Designing a minibinder against DNA polymerase III subunit chi

A protein surface made largely of loops poses a mixed chemical problem: its nonpolar side chains invite burial, but the hydroxyls, carboxylates and backbone groups between them need new partners when they lose water. The site considered here is such a surface, on DNA polymerase III subunit chi from Rhodoferax sp., and the binder is a helical protein of 72 residues.

Target sequence: MTAVAFHFNVSDRLNYVCRLLRKAVASGSRIVVTGSTADLVAVDVALWAVSPTDFVTHCLQDASATALAVSSVVLVEDCRPHVDCTVLLNLGPNVPTGFDVFERVIEVVSHDDDERRLARAKWRFYAQAGCPLTQYDLQKAKS

Starting binder sequence: DEERELARERKNNEKNFELFAELLEESGTDDDKREFEEIYKKFETFTTKATLVKIVKGLARLMRRVLASEAR

This is the structural model for those sequences.
Amino acid sequence: MTAVAFHFNVSDRLNYVCRLLRKAVASGSRIVVTGSTADLVAVDVALWAVSPTDFVTHCLQDASATALAVSSVVLVEDCRPHVDCTVLLNLGPNVPTGFDVFERVIEVVSHDDDERRLARAKWRFYAQAGCPLTQYDLQKAKS
Amino acid sequence: DEERELARERKNNEKNFELFAELLEESGTDDDKREFEEIYKKFETFTTKATLVKIVKGLARLMRRVLASEAR
């Protein structure tokens, strides 16, 4: 069953996403990131400069078979299963079709009221689907 | 502990160099391959973290360019 984690009250969504991807890759995960074209372009640029001494190997869905095989992160506009990817990071407004083939789904929610409203709808969907749910409230972690 | 962190960063970057070499055999120009070899030579001999920072920036820029040309 797919486990879903919501990270709420994220002040710099892009930076936080890059930090999550970096940690997940370091622990051996291969990740699919889905979202709008604008979101994926921003993530693409940021992953090349995530650390002064490291970067996250990644490519877009359209890349060659060799590039897909060597990449730890695949950026996908339409969520389709990829071999050996067990984690889905969703930047889009809706629950992605096909999320349930992944072991884990990560949702990242900023302070934006529209994003919060969409997140509550996604939470209810995942709950109704029987997914274990965890939340991390970054505002409470900032004491 | 700093030596352990630098060793991990080196090991991770060794993996990145291996993956990029594989990609370049299928997709890279002769100029890309020469640039990769120059960066790799610096990687084989670096002794400071500051030098590693420059090497990693160069490698990332090269791979980004190669992947961009594959997308057409």

All structures and outcomes here are computed predictions that have not been tested by experiment. Each variant is made from, and compared with, the best design so far, called the parent.

Binding after N12E and V56W, in binder helices 1 and 3 respectively, is predicted to be weaker. The first mutation adds a negative charge and the second a bulky indole ring. Neither the starting design nor this variant can be placed reliably on the target, so contacts cannot explain the difference. The starting design remains the parent.

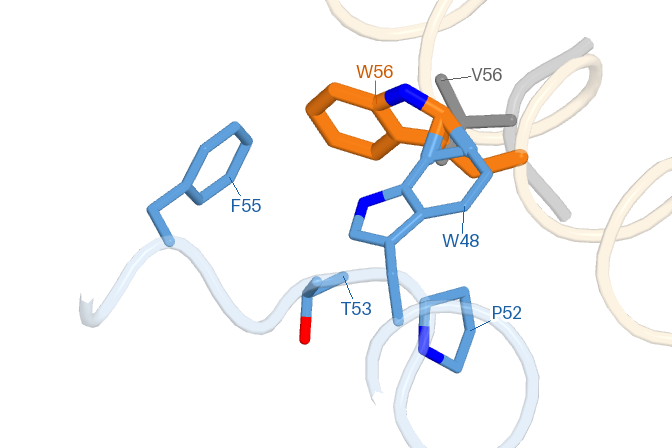
V56W near target W48, P52, T53 and F55, with the old binder laid onto the new pose; the old side chain is gray, the new one orange and target residues blue. Here and below, any dashes link polar atoms that lie close in one sampled model; the discussion ignores those that don't recur across predictions.

Predicted affinity for the variant with E9Y and L19M, both in helix 1, goes up. The binder now takes a defined position, with Y9 resting against target T53 and M19 against target T57 and V70. An aromatic ring may cover threonine better than a charged glutamate does, and flexible methionine may settle where branched leucine cannot, but their contributions are not separable. This variant becomes the parent.

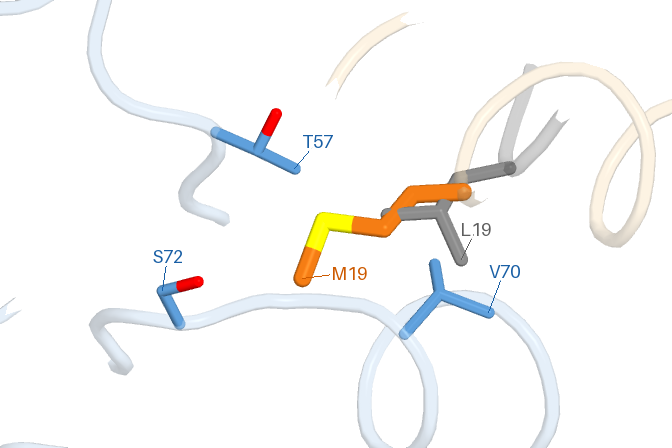
L19M with target T57, V70 and S72.

Under E26N and K49L, the computed affinity of this binder moves downward. In the parent, E26 in helix 1 lies against target T66, and K49 in helix 3 against target T53. Both mutations replace a long charged side chain with a shorter neutral one, perhaps losing the reach needed for those threonines. The variant's placement is too uncertain to confirm this, and neither mutation is kept.

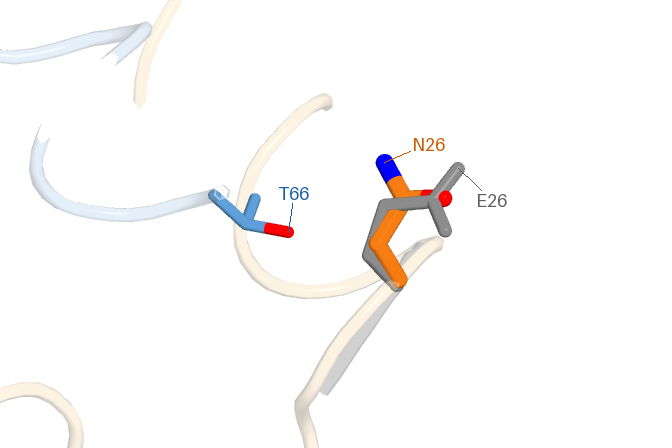
E26N with target T66.

According to the prediction, V53A and A60L make the binder far worse at holding the target. Both sit in helix 3, where the parent's V53 touches target P52 and its A60 touches target F55. Alanine may give up nonpolar contact with the proline, or leucine may crowd the phenyl ring. With no dependable bound structure, either remains possible, and the parent stands.

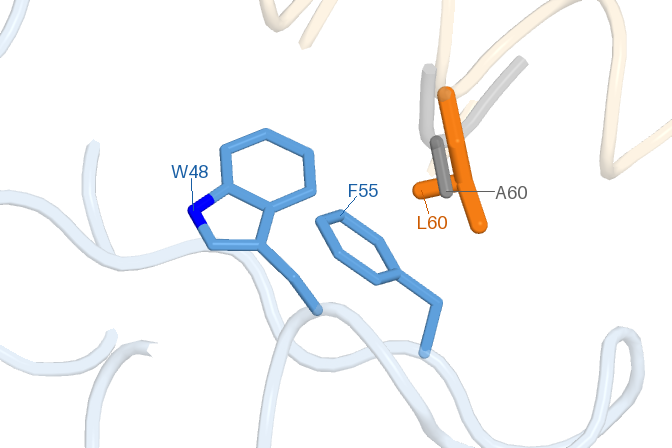
A60L with target W48 and F55.

The next mutation modeled is N16F, in helix 1, and it appears to impair binding severely. The parent's N16 lies against target F55 and hydrogen bonds to that residue's backbone and to target T57. Phenylalanine cannot form these bonds and needs much more room, which probably explains why the binder no longer finds a clear position. N16 stays.

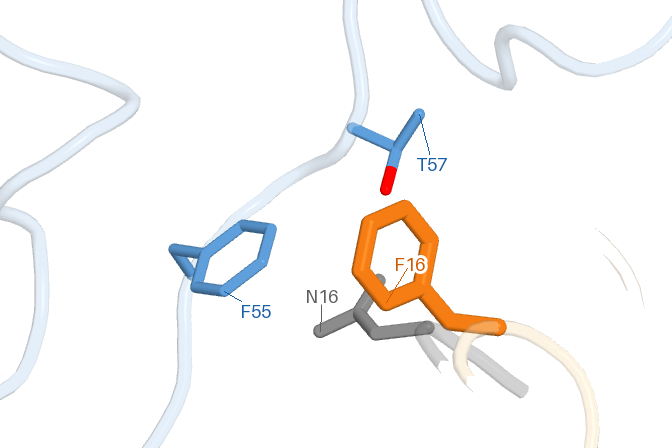
N16F with target F55 and T57, the variant laid onto the parent's pose.

The helix 3 pair V56A and R64Y is worth a look, because it greatly impairs predicted binding. In the parent, binder V56 sits against target T53, D54 and F55, while R64 lies against target W48. Alanine would cover less of that loop, and a rigid tyrosine may fit beside the indole less easily than arginine. The variant has no reliable placement to distinguish these ideas, and it is dropped.

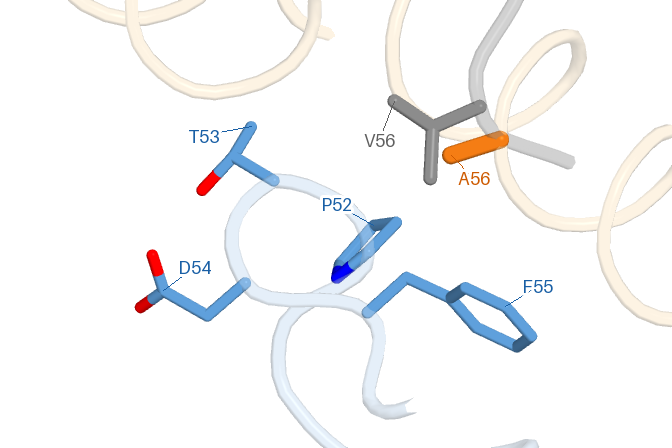
V56A with target P52, T53, D54 and F55.

Binding after E26L and V53Y is expected to be much weaker. The parent's E26 and V53 meet target T66 and P52 respectively, and with both replaced the docking becomes uncertain. Leucine may suit the threonine's polar surroundings poorly, or tyrosine may be too large beside the proline. Neither is tested alone, and neither is carried forward.

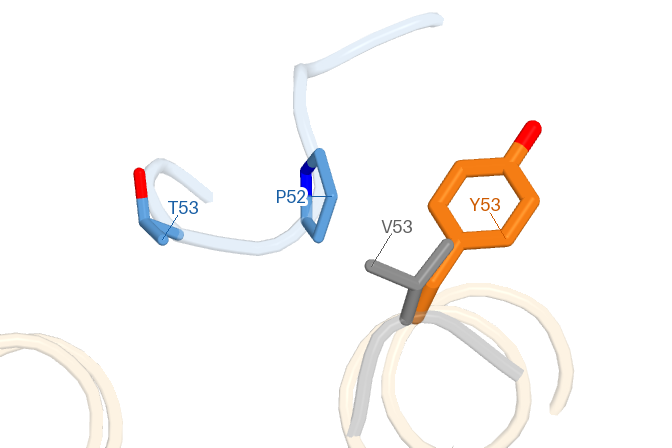
V53Y with target P52 and T53.

Predicted affinity for the variant with N16A and E70D goes down sharply. Alanine cannot make the hydrogen bonds from binder N16 to target T57 and the F55 backbone. Near the end of helix 3, aspartate shortens the side chain with which E70 bonds to target S64. Polar links may thus weaken on both helices at once, although no trustworthy complex emerges to show it. The parent is unchanged.

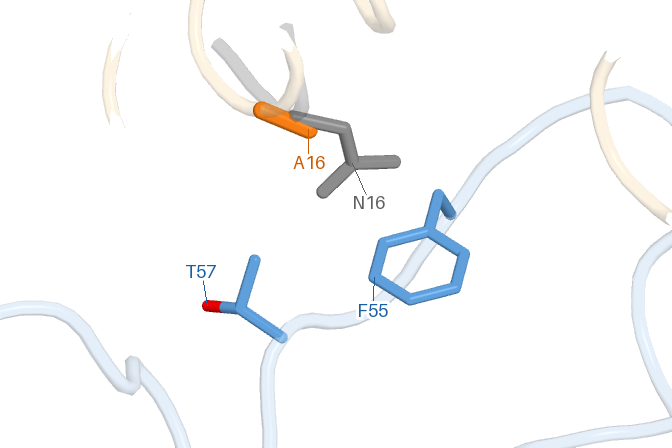
N16A with target F55 and T57.

Under A60K, the modeled affinity moves strongly upward. Alanine at this helix 3 position touches only target F55. Lysine lies along both W48 and F55 and hydrogen bonds to the target backbone at W48 and S51. Its methylene chain seems to suit the aromatic rings while its amino group reaches backbone carbonyls, something the leucine tried earlier cannot do. This variant becomes the parent.

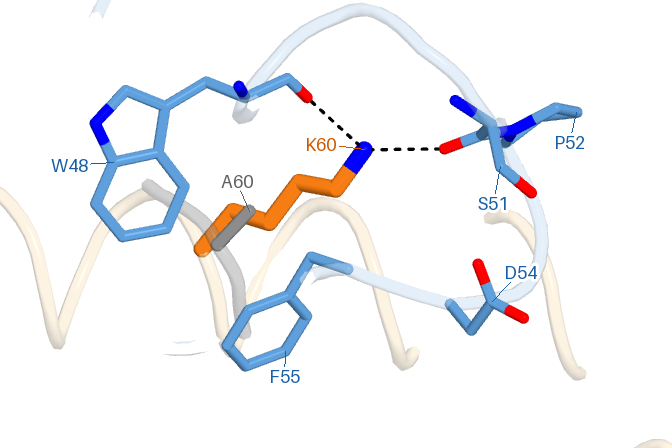
A60K with target W48, S51, P52, D54 and F55.

According to the prediction, R72Q leaves the binder about as good at holding the target as before. This is the binder's C-terminal residue, beyond helix 3, and neither arginine nor glutamine keeps up any contact with the target. The charge there appears to matter little, and the parent retains R72.

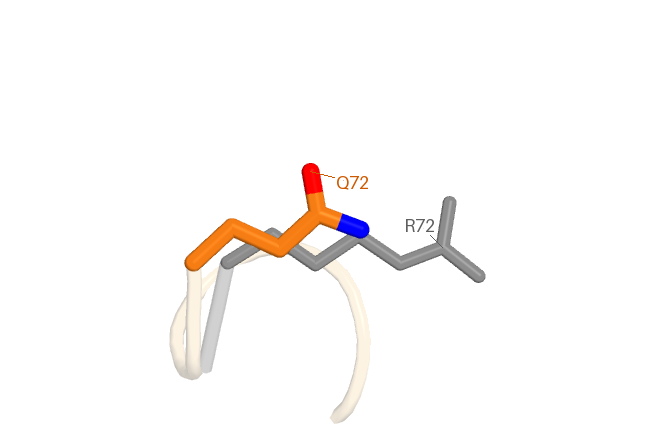
R72Q, with no target residue close enough to be drawn.

What is modeled in this case is N16A alone, and it appears to impair binding. Binder A16 still touches target F55, but it loses the hydrogen bond to that backbone and the contact with target T57. Binder N13 takes up bonding to the F55 backbone, M19 gains contact with target S72 and V56 with target P52, while N13 and V56 both lose their packing against target D54. These adjustments seem to compensate only in part, so N16 is retained.

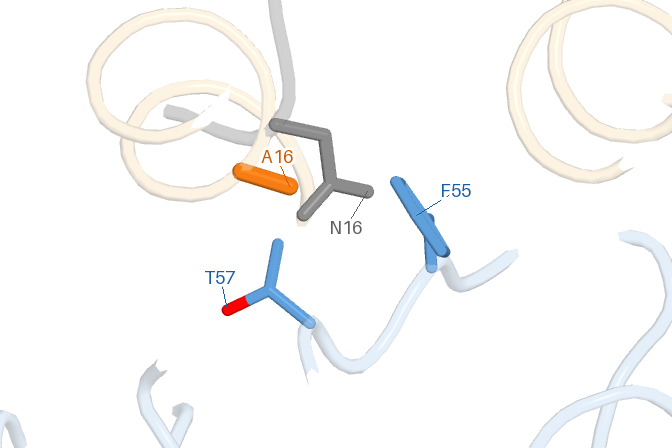
N16A with target F55 and T57.

V56Y merits a look, because it greatly weakens predicted binding. The tyrosine keeps valine's contacts with target T53 and D54 and adds F55. Binder N16 and K60 also gain hydrogen bonds to target D54, and M19 reaches F55. However, binder Y9 leaves T53, and N13 loses both its bond to the T53 backbone and its contact with D54. The larger ring probably disturbs the seating of this target loop against helix 1, at a cost the new contacts do not repay. Valine stays.

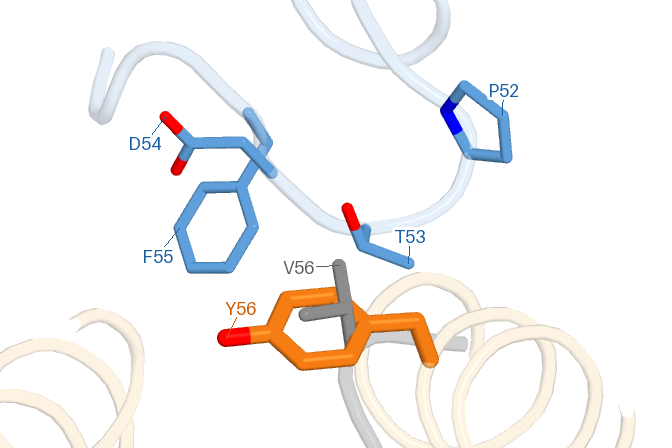
V56Y with target P52, T53, D54 and F55.

Binding after S27D, in helix 1, is predicted to be about the same. Serine only grazes target S64, whereas the longer aspartate hydrogen bonds to it. Such a bond may do little more than replace those the carboxylate makes with water. The parent keeps S27.

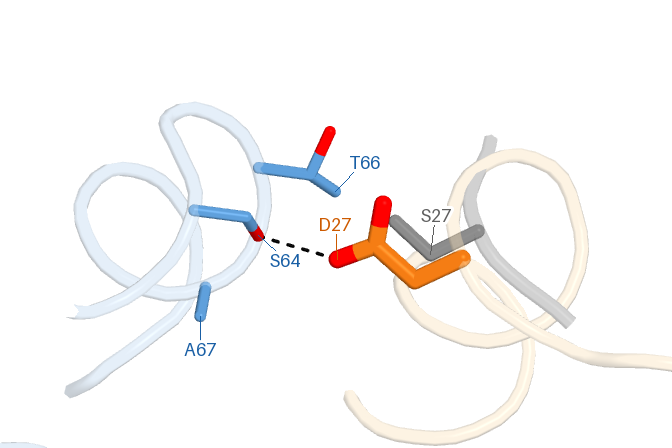
S27D with target S64, T66 and A67.

Predicted affinity for the variant with M19Q, S27D and A71R goes up. Where binder M19 simply rests on target T57 and V70, glutamine stays against T57 and hydrogen bonds to T57, S72 and the V70 backbone. An amide of similar length seems well matched to this hydroxyl-rich patch. At the end of helix 3, A71 hardly reaches target D62, but arginine lies against it and forms a salt bridge. Binder D27 again bonds to target S64, while E70 loses its own bond to that serine and N12 gains packing against target D54. Since S27D alone changes little, Q19 or R71 is the likelier source of the gain, though neither is isolated. All three pass into the new parent.

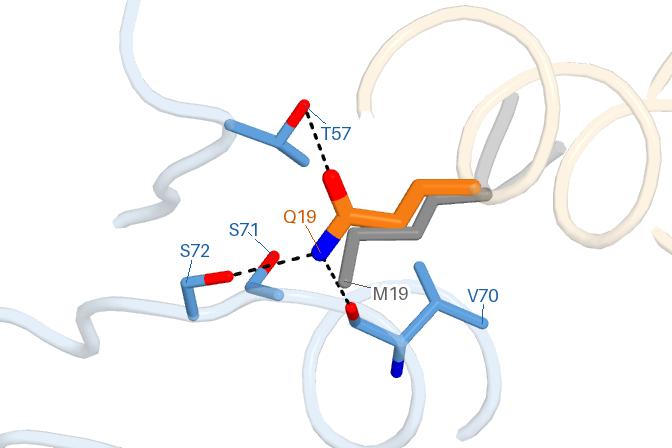
M19Q with target T57, V70, S71 and S72.

Under R64Q, the computed affinity hardly moves. Glutamine lies against target W48 as arginine does, which suggests that this helix 3 contact depends more on a long, flexible side chain than on positive charge. The parent keeps R64.

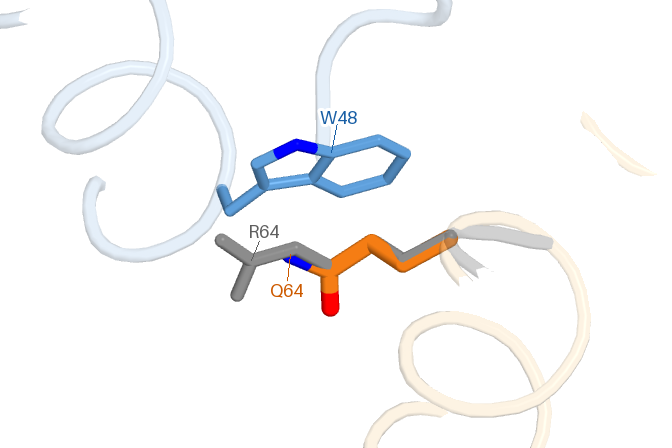
R64Q with target W48.

According to the prediction, Q19K, R64Q and R71A together make the binder worse at holding the target. Binder K19 touches target T57 and V70 and still bonds to S72, but lacks glutamine's bonds to T57 and the V70 backbone. A71 gives up the salt bridge to target D62, Q64 remains against target W48, and binder N12 loses packing against target D54. Because R64Q alone is roughly neutral, the loss probably arises at position 19, position 71 or both. The variant is set aside.

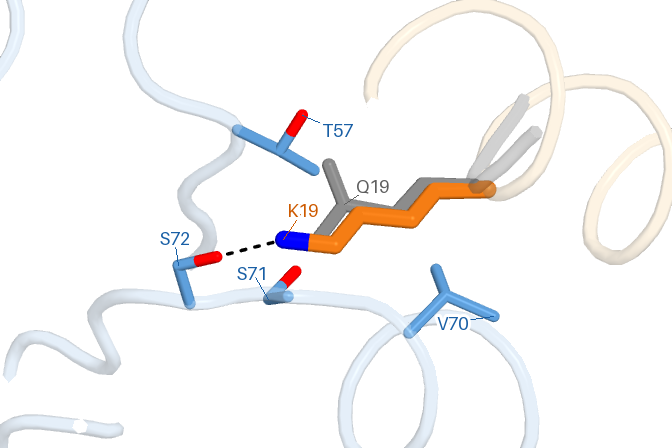
Q19K with target T57, V70, S71 and S72.

Modeled here are D1S, N16A and V53I, which together appear to leave binding about unaffected. The binder's N-terminal residue has no lasting target contact in either form. A16 stays against target F55 without asparagine's hydrogen bonds, and binder N13 again bonds to the F55 backbone instead. I53 extends valine's contact with target P52 to T53. Elsewhere, binder L67 meets target C59 and E70 bonds to the target S64 backbone, while N12 loses packing against target D54. The gains may offset the cost of N16A, or this parent may depend less on N16. None of these mutations is kept.

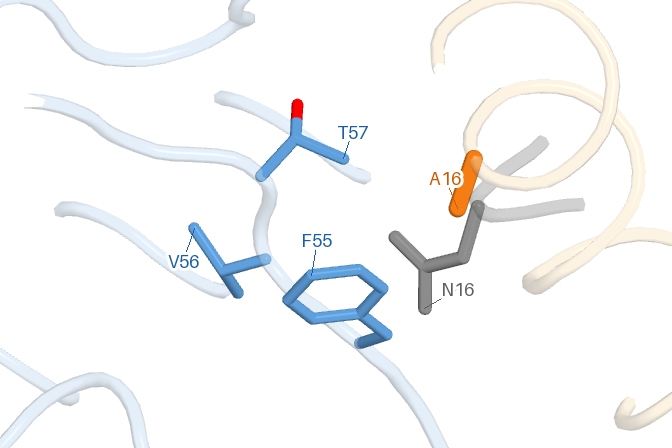
N16A with target F55, V56 and T57.

The combination of Y9N, L23E and V56L is worth a look, because it severely impairs predicted binding. Binder N9 still touches target T53 and adds a hydrogen bond to it. In helix 1, L23 covers target T66 and A67, whereas glutamate keeps only A67 and brings a charge near its methyl group. L56 retains target T53 but loses D54, and binder N12 and N13 also lose packing against D54. Binder N16 trades its hydrogen bond to target T57 for simple contact, and K60 gains a bond to the D54 backbone. Lost nonpolar cover and a reseated target loop are both plausible causes. The parent stands.

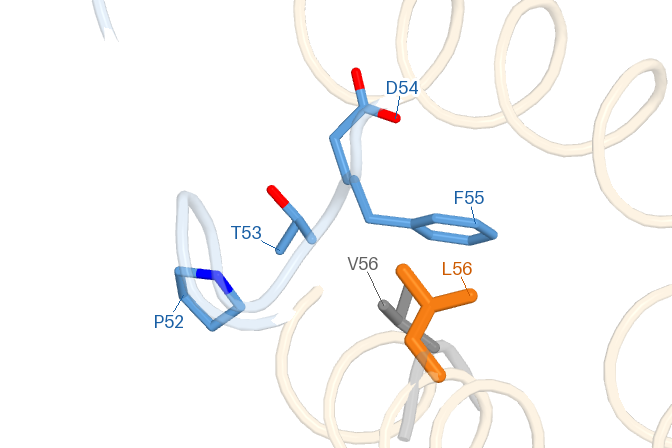
V56L with target P52, T53, D54 and F55.

The best design overall is the parent formed by M19Q, S27D and A71R. It differs from the start by E9Y, L19Q, S27D, A60K and A71R, is predicted to bind far better, and has a confidently modeled interface.

Final binder sequence: DEERELARYRKNNEKNFEQFAELLEEDGTDDDKREFEEIYKKFETFTTKATLVKIVKGLKRLMRRVLASERR

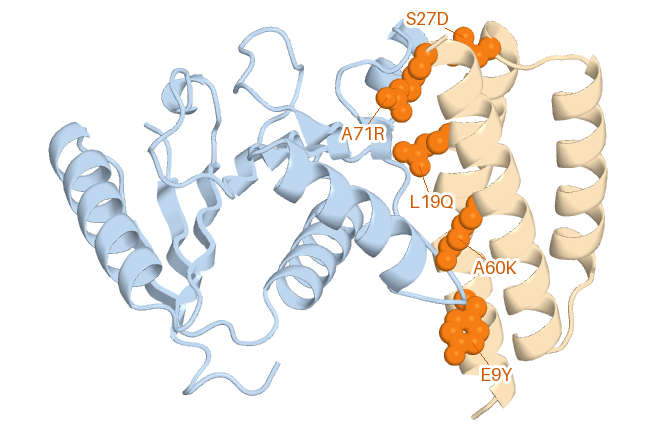
The final complex, with the target in pale blue, the binder in pale orange and side chains that differ from the start as orange spheres.

The predictions favor a binder whose helices 1 and 3 hold the target loop from S51 to T57, covering its nonpolar groups while hydrogen bonding to its backbone. The clearest preference is for lysine at binder position 60, spanning target W48 and F55, with binder L59, M63 and L67 supplying further nonpolar cover for those rings. Position 56 favors compact valine, and position 16 a small amide, although alanine is tolerated there in one combination. With less certainty, since they are tested in groups, the predictions favor tyrosine at 9, glutamine at 19 among the target's hydroxyls, leucine at 23, valine or isoleucine at 53, and arginine at 71 opposite target D62. Binder positions 1, 27, 64 and 72 tolerate the polar replacements tried. The predictions argue most clearly against aromatic bulk at binder positions 16 and 56, even where it adds contacts.